# Designing an antibody Fv against a Providencia glutaredoxin domain-containing protein

Target sequence: MENKLSQNVIIYTTPTCPDCRQLKEWLTKMYIPFEERDLTDPHIMAEAKARTGVRVAPITLIGDKVFYGTFISQKPDLIVALGL

Starting heavy chain (HC) and light chain (LC), each numbered sequentially: VH: QVQLVESGGGVVRPGRSLRLSCAASGFTLSDYDMNWVRQAPGKGLEWVAYIEHVEGNTYYRDSVKGRFTISRDDSKNTLYLQMNSLRTEDTAVYYCARDREKFDEDDIYYIYMDVWGLGTTVTVSS VL: DIVMTQSPLSLSVTPGEPASISCRSSQSLVFSGGHSDLDWYLQKPGHSPQLLIYLVSNRFSGVPDRFSGSGSGTEYTLKISRVEAEDVGVYYCMQGRLDPLTFGQGTKLEIK

The predicted pose of the binder on its target:
């Protein structure tokens, strides 16, 4: 479990997005620290577009790796990327 | 009345440059993300570039990256596409298009090109 | 890049009859809440493209209700319940989920 403490996890979300809530709840339950960035802020939206090319929420960044789509579709890949 | 009008197209030889203009009226250009989309003769639509309105970040399709530069002049309410090192495969009608960005009541984000210009023709031939 | 594939590439329809156009994506376009970032554009002869439908099934302002869209995942459909002469043109699907934005090849609709 120690290798996931060295990874920088950033999520781009919106306040009421259902899959965004599921993602946050799962990361919290798994004791994965993360930084949340709110896409309803125009500067955060501009940042997300520039960093990822993805235009839909939620977006998960783990280091340089980008994951997007519904929480359930991301989850298998997040498990691998986080070494869970 | 919202309108986009492109100009600056023409016939040039390979390796030359052209600058396309897209004059906006009825809205403030700098409030919207803006795109260039092209259409080769007898072919479909191909996205070329966009400029994001908040930070001014730009993105290009791989085939034009390093050769084309999208920009805008807010004082003239005009979008530009500087096209350098033109190739025959750049031959197309070029459209500018405005992105409409929305969050609905559930914060579902969506974006679409709601206003398109009339197009300007670029022909690159030897 | 997400590849968008349309079928058919051309169709001829008797006025008053229905038309159906398919669009397939190389990866799922679904995002939060089950929405898909798939739009439809129409380019009438001699004109620039115009938006018809956004987010799979939402008609843009002024678009007649004979146009409808459906689909999810990687498969989407535009239907015209009764084709009229003004519907002639080339229809494009487009994904807006991931840069670069990509269009299908187009489907040319003609009147018999």
């Amino acid at each position: 479990m120690e290798n996931k403490l060295s990874q920088n996890v950033i999520i781009y979300t919106t306040p009421t997005c259902p899959d965004c809530r599921q993602l946050k709840e799962w990361l919290t339950k798994m004791y994965i620290p993360f930084e949340e960035r709110d896409l309803t802020d125009p500067h955060i939206m501009a940042e997300a577009k520039a960093r990822t090319g993805v235009r839909v929420a939620p977006i998960t960044l783990i280091g340089d790796k980008v994951f997007y789509g519904t929480f359930i579709s991301q989850k298998p890949d997040l498990i691998v990327a986080l070494g869970l | 009345q919202v309108q986009l009008v492109e100009s600056g197209g023409g016939v040039v030889r390979p390796g030359r440059s052209l600058r396309l203009s897209c004059a906006a009226s009825g809205f403030t250009l700098s409030d919207y993300d803006m795109n260039w989309v092209r259409q080769a003769p007898g072919k479909g639509l191909e996205w070329v570039a966009y400029i994001e309105h908040v930070e001014g970040n730009t993105y290009y399709r791989d085939s034009v990256k390093g050769r084309f530069t999208i920009s805008r002049d807010d004082s003239k309410n005009t979008l530009y596409l500087q096209m350098n090192s033109l190739r025959t495969e750049d031959t197309a009608v070029y459209y500018c298009a405005r992105d409409r960005e929305k969050f609905d009541e559930d914060d579902i984000y969506y974006i679409y090109m709601d206003v398109w210009g009339l197009g300007t023709t670029v022909t690159v031939s030897s | 890049d997400i590849v968008m594939t349309q079928s058919p590439l051309s169709l001829s329809v008797t006025p008053g009859e229905p038309a159906s156009i398919s669009c397939r994506s190389s990866q799922s376009l679904v995002f939060s809440g089950g929405h898909s970032d798939l739009d439809w554009y129409l380019q009438k002869p001699g004109h620039s493209p115009q938006l018809l439908i956004y987010l799979v099934s939402n008609r843009f302002s002024g678009v007649p209700d004979r146009f409808s869209g459906s689909g999810s995942g990687t498969e989407y459909t535009l239907k015209i319940s009764r084709v009229e002469a003004e519907d002639v043109g080339v229809y494009y699907c487009m994904q807006g989920r991931l840069d670069p934005l990509t269009f299908g090849q187009g489907t040319k609709l003609e009147i018999k």

Every structure and binding outcome here is computed rather than measured.

## LC S32F + LC L101R

Problem: LC S32 hydrogen-bonds to target D19, and LC L101 rests against target R55. Is this mutant expected to bind less well than the starting design?

Solution: Yes, far weaker binding is predicted, so the starting design stays. The mutant cannot be placed reliably, leaving its contacts unknown. Losing the serine hydroxyl and adding positive charge near target R55 are both plausible causes.

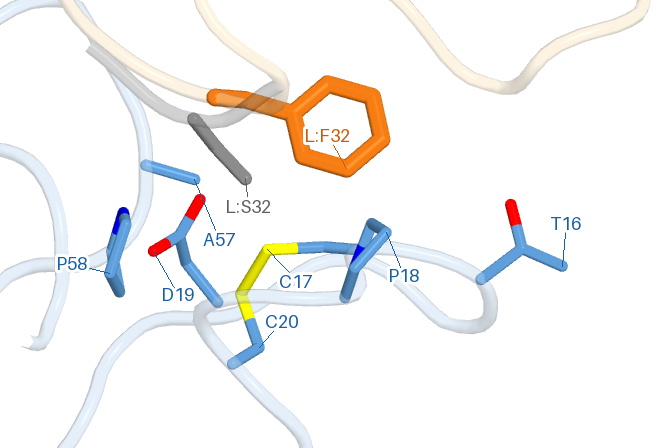
LC S32F is shown near target C17, D19 and A57, with the old side chain gray, the new one orange and target residues blue. In every panel, a dashed line is a polar contact in that particular model; the text goes by what most predictions agree on, which may be fewer bonds.

## LC R97M + LC D99T

Problem: LC R97 touches target V56 and Y68 and pairs backbones with R55. LC D99 pairs backbones with target G53 and salt-bridges R55. State whether these mutations are favourable or unfavourable for predicted binding.

Solution: Strongly favourable in the prediction, and both are carried forward. LC M97 keeps the arginine's contacts. LC T99 loses the salt bridge but adds a hydrogen bond to the target G53 backbone, and the LC G96 backbone now bonds to target R55. Methionine may suit this nonpolar patch better, although neither mutation is tested alone.

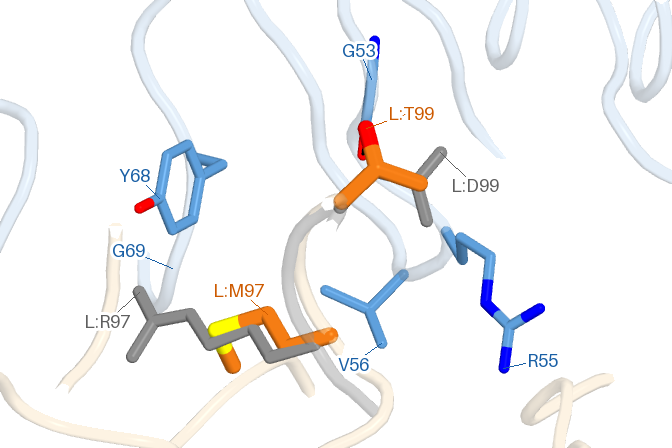
LC R97M + LC D99T is shown with target G53, R55, V56 and Y68.

## HC R100V + HC Y109P

Problem: HC R100 has no lasting target contact, while HC Y109 lies against target M45. How do these mutations alter recognition of the target?

Solution: Predicted recognition improves, and both are kept. HC V100 still makes no stable contact, but HC P109 reaches target V56 and A57 as well as M45, which HC E101 now also touches. The compact proline may settle the loop against this hydrophobic surface, though the valine could contribute indirectly.

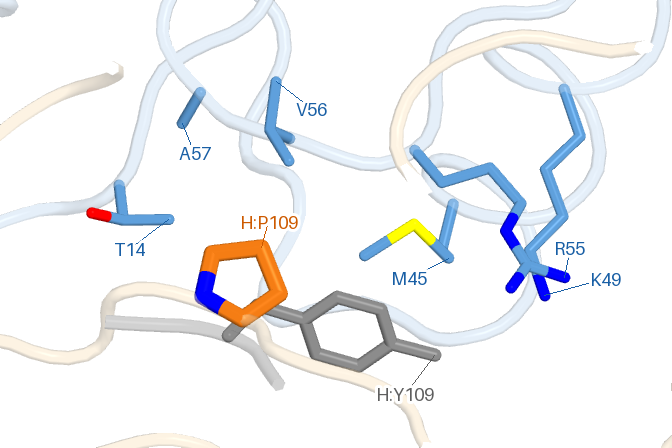
HC Y109P is shown with target M45, V56 and A57.

## HC F103L + LC S32M

Problem: HC F103 covers target L39, T40 and M45. LC S32 hydrogen-bonds to target D19 and pairs backbones with A57. If these mutations were the only differences from the best design so far, would predicted binding remain the same?

Solution: No, it is predicted to decrease, and neither is kept. HC L103 reaches only target T40. LC M32 touches target C17 and A57 but loses the D19 bonds. Either the reduced packing or the missing hydroxyl could be responsible.

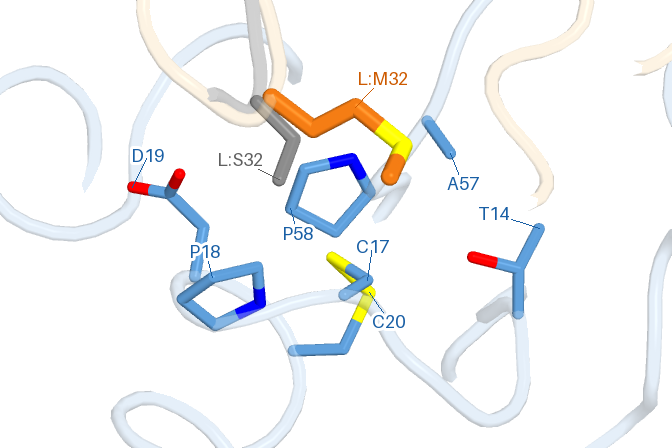
LC S32M is shown with target C17, D19 and A57.

## HC I108N + HC P109Y + LC S32F

Problem: HC I108 grazes target T14, C17 and P18, HC P109 contacts target M45, V56 and A57, and LC S32 bonds to target D19. Is this mutant expected to bind less well than the best design so far?

Solution: Yes, much weaker binding is predicted, and the mutant is dropped. HC N108 has no stable contact, HC Y109 trades target A57 for R55, and LC F32 meets target C17 and A57 without bonding to D19. Losing those bonds and the proline's rigidity may both matter.

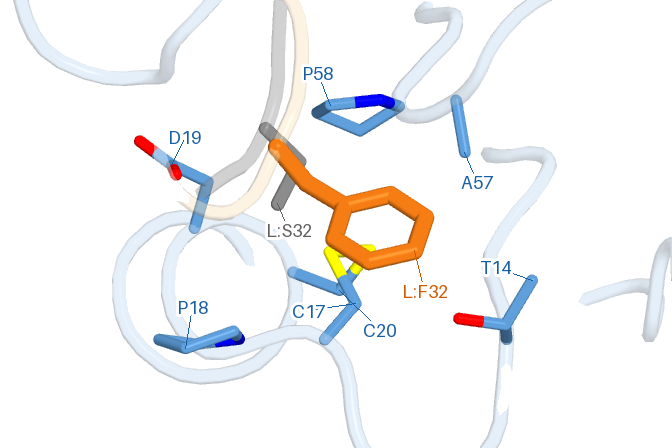
LC S32F is shown with target C17, D19 and A57.

## HC E55D + LC S32L

Problem: HC E55 hydrogen-bonds to target H43 and touches A46, while LC S32 bonds to target D19. State whether this pair is favourable or unfavourable.

Solution: Strongly unfavourable for predicted binding, so it is discarded. HC D55 preserves the glutamate's contacts, whereas LC L32 touches target C17 and abandons D19. This suggests that replacing the serine is the main cost.

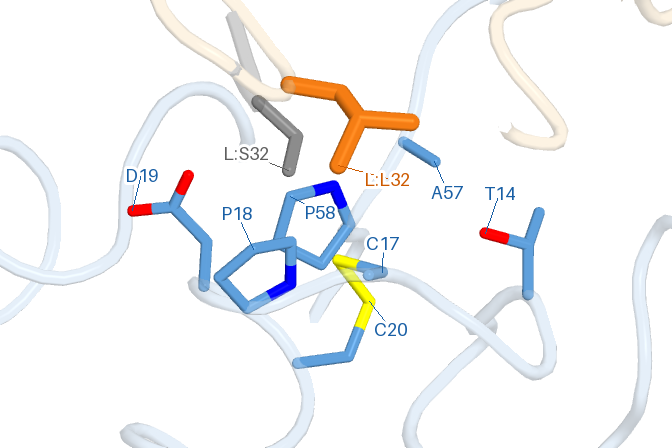
LC S32L is shown with target C17, D19 and A57.

## LC D37E + LC L101E

Problem: LC D37 only brushes target V56, and LC L101 lies against target R55. How do these mutations alter recognition?

Solution: Predicted recognition is essentially unchanged, and the pair is not adopted. LC E37 presses against target V56 and LC E101 salt-bridges target R55, but the LC G96 bond to that arginine disappears. The gains and losses may cancel.

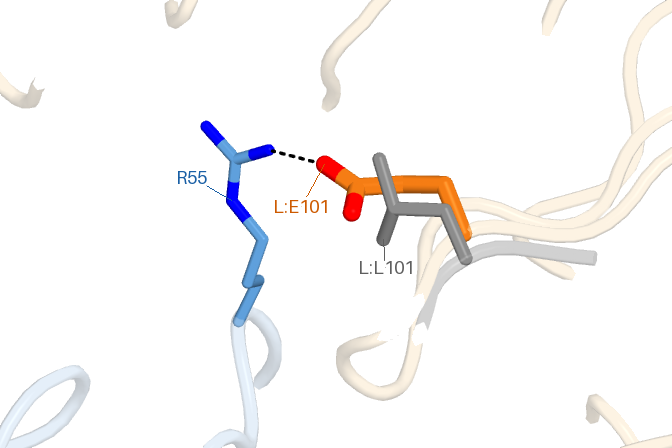
LC L101E is shown with target R55.

## HC D106N + HC I111V

Problem: The HC D106 backbone bonds to target T16, and HC I111 touches target R55. With only these mutations, would predicted binding remain the same?

Solution: Yes, it is predicted to stay about the same, and neither is kept. HC N106 adds contacts with target T14 and P18, and HC V111 still touches target R55. Packing lost elsewhere, at target L39, M45 and A46, may offset the additions.

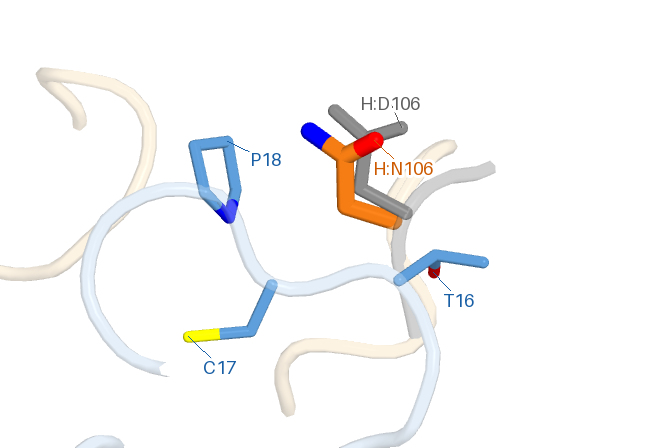
HC D106N is shown with target T16, C17 and P18.

## HC E52D + HC E55D + LC M97G

Problem: HC E52 and HC E55 touch target A46, the latter also bonding to H43. LC M97 rests on target V56 and Y68. Is this mutant expected to bind less well than the best design so far?

Solution: No, comparable binding is expected, and the design stays as it is. HC D52 gains a salt bridge to target K49 as HC E101 loses its own, and HC D55 keeps its contacts. LC G97 retains only the backbone bond to target R55, hinting that side-chain packing is dispensable there.

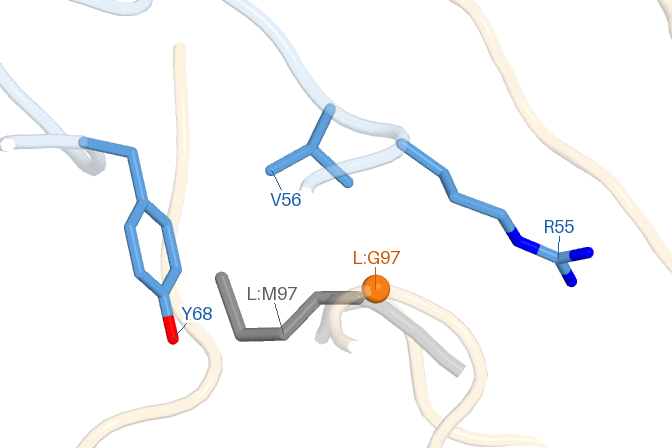
LC M97G is shown with target R55, V56 and Y68.

## HC I111S + LC V30L + LC D37E

Problem: HC I111 lies against target R55, LC V30 skims target G69 and T70, and LC D37 brushes target V56. State whether these mutations are favourable or unfavourable.

Solution: Favourable in the prediction, and all three are carried forward. HC S111 and HC Y50 now hydrogen-bond to target R55, LC E37 packs against target V56, and LC L30 remains peripheral. The arginine's new polar partners are a likely reason, since LC D37E brought no gain in its earlier pairing, but no mutation is isolated.

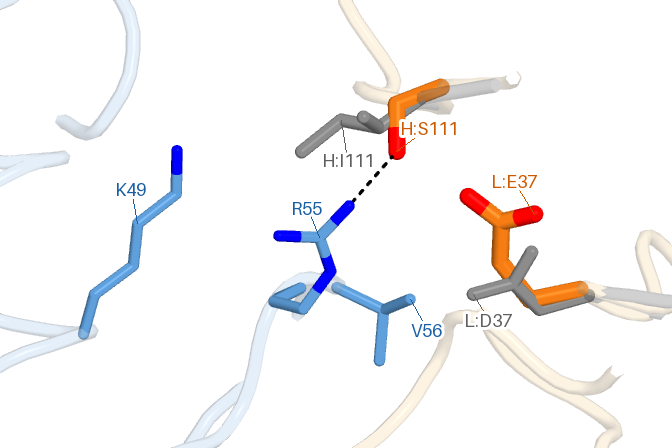
HC I111S + LC D37E is shown with target K49, R55 and V56.

## LC F31S + LC G96D

Problem: LC F31 touches target V56, and the LC G96 backbone bonds to target R55. How does this pair alter recognition?

Solution: Modelled recognition is about unchanged, and neither mutation is kept. LC S31 and LC D96 preserve those contacts, which suggests that the aromatic ring is not essential.

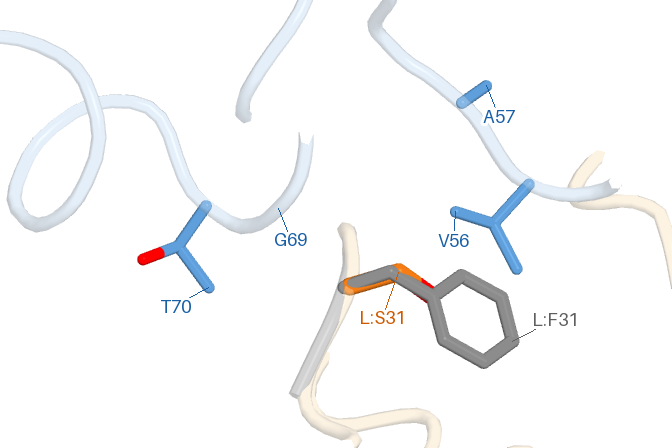
LC F31S is shown with target V56, A57, G69 and T70.

## HC Y59R + LC T99A

Problem: HC Y59 lies along target K49 and A50, bonding to the A50 backbone. LC T99 bonds to target G53 through both side chain and backbone. If nothing else changed, would modelled binding remain the same?

Solution: Yes, roughly the same binding is predicted, and the pair is set aside. HC R59 bonds to the target K49 and A50 backbones, and LC A99 keeps the backbone bond to target G53. HC Y50 loses its bond to target R55, so the exchanges may balance.

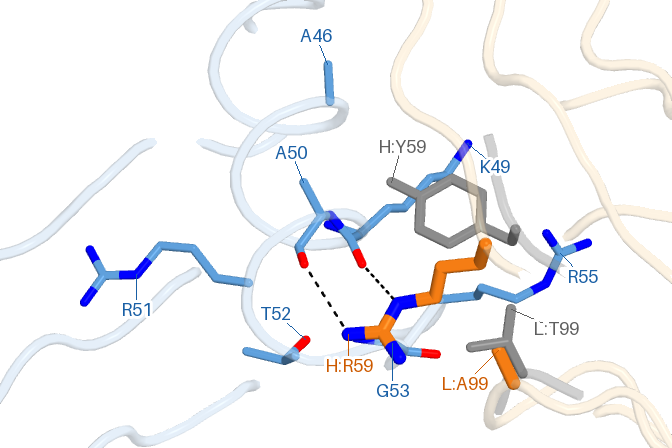
HC Y59R + LC T99A is shown with target K49, A50 and G53.

## LC L30Y + LC E37M + LC G96H

Problem: LC L30 skims target G69 and T70, LC E37 contacts target V56, and the LC G96 backbone bonds to target R55. Is this mutant expected to bind less well than the best design so far?

Solution: Yes, weaker binding is predicted, and the mutant is dropped. LC Y30 stays peripheral and LC H96 keeps the backbone bond, but LC M37 only grazes target R55 and V56. Looser packing and less negative charge near that arginine may explain the decline, though the other mutations could contribute.

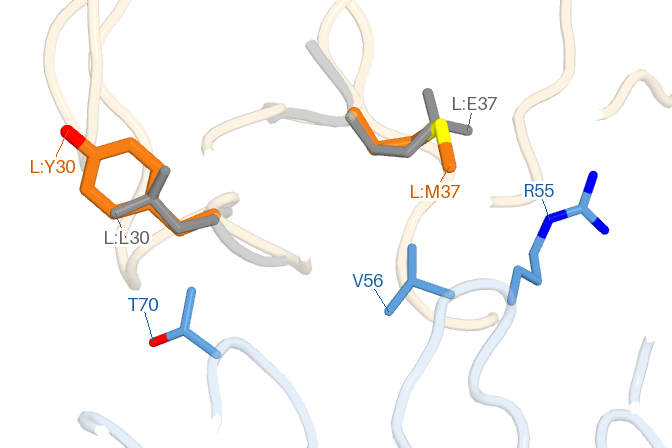
LC L30Y + LC E37M is shown with target R55, V56 and T70.

## HC Y50A + HC S111Q

Problem: HC Y50 and HC S111 both hydrogen-bond to target R55. State whether replacing them is favourable or unfavourable.

Solution: Neither; the prediction looks neutral, and the original residues stay. HC A50 loses contact, while HC Q111 lies against target R55 and bonds to K49. The longer glutamine may compensate for the missing tyrosine.

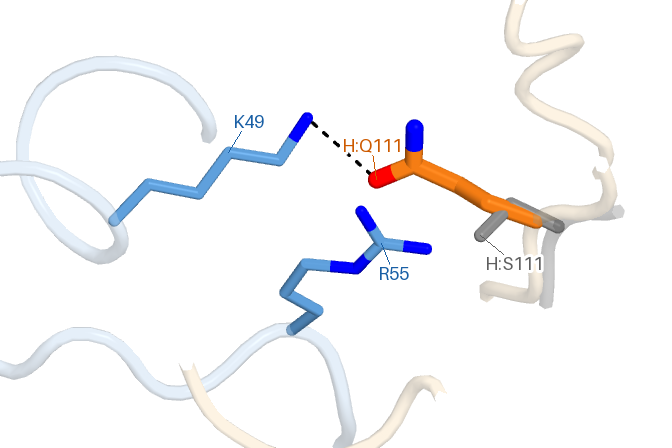
HC S111Q is shown with target K49 and R55.

## HC E101K + LC S32I

Problem: HC E101 touches target M45 and salt-bridges K49, while LC S32 bonds to target D19 and A57. How do these mutations alter recognition?

Solution: Predicted recognition worsens sharply, and neither is kept. HC K101 puts positive charge beside target K49. LC I32 packs against target C17, D19, A57 and P58 but loses the serine's hydrogen bonds. Repulsion and lost bonding probably both contribute.

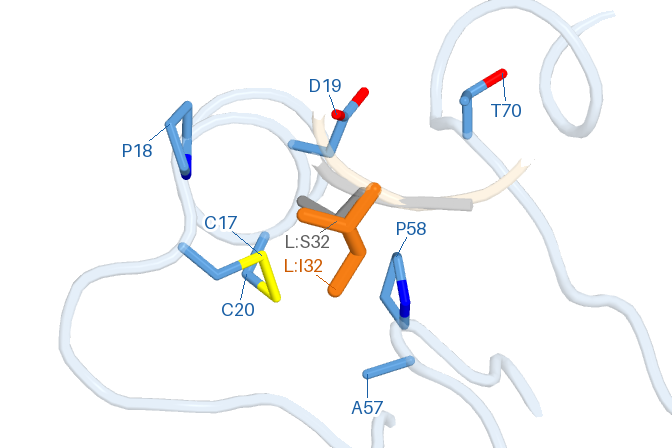
LC S32I is shown with target C17, D19, A57 and P58.

## What this target wants from a binder

The best design overall carries HC R100V + HC Y109P + HC I111S + LC V30L + LC D37E + LC R97M + LC D99T and is predicted to bind far better than the start.

Its sequence is: VH: QVQLVESGGGVVRPGRSLRLSCAASGFTLSDYDMNWVRQAPGKGLEWVAYIEHVEGNTYYRDSVKGRFTISRDDSKNTLYLQMNSLRTEDTAVYYCARDVEKFDEDDIPYSYMDVWGLGTTVTVSS VL: DIVMTQSPLSLSVTPGEPASISCRSSQSLLFSGGHSELDWYLQKPGHSPQLLIYLVSNRFSGVPDRFSGSGSGTEYTLKISRVEAEDVGVYYCMQGMLTPLTFGQGTKLEIK

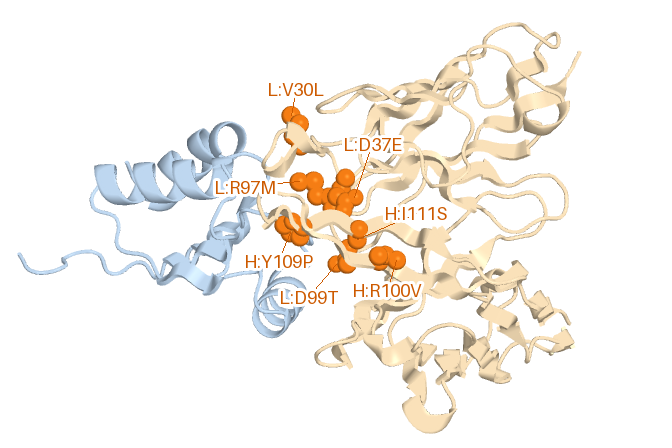
The final complex shows the target in pale blue and the binder in pale orange, with side chains that differ from the start as orange spheres.

The predictions favour a small hydrogen-bonding residue, LC S32, facing target D19. Every mutant with a larger hydrophobic residue there fares worse, although each also carries other mutations.

Around target R55, they favour acidic and polar partners such as HC D99, HC Y50 and HC S111, with some room for substitution. LC G96, LC M97 and LC T99 hold target R55 and G53 through backbone bonds that survive several side-chain changes. Target K49 is matched by the acids HC D33 and HC E101.

For target M45, V56 and A57, the favoured design offers close packing from the aromatic HC F103, the compact HC P109 and the long acidic LC E37. The predictions argue chiefly against hydrophobic bulk at LC position 32, and more tentatively against positive charge at position 101 of either chain, shrinking HC F103, or removing the acid at LC position 37.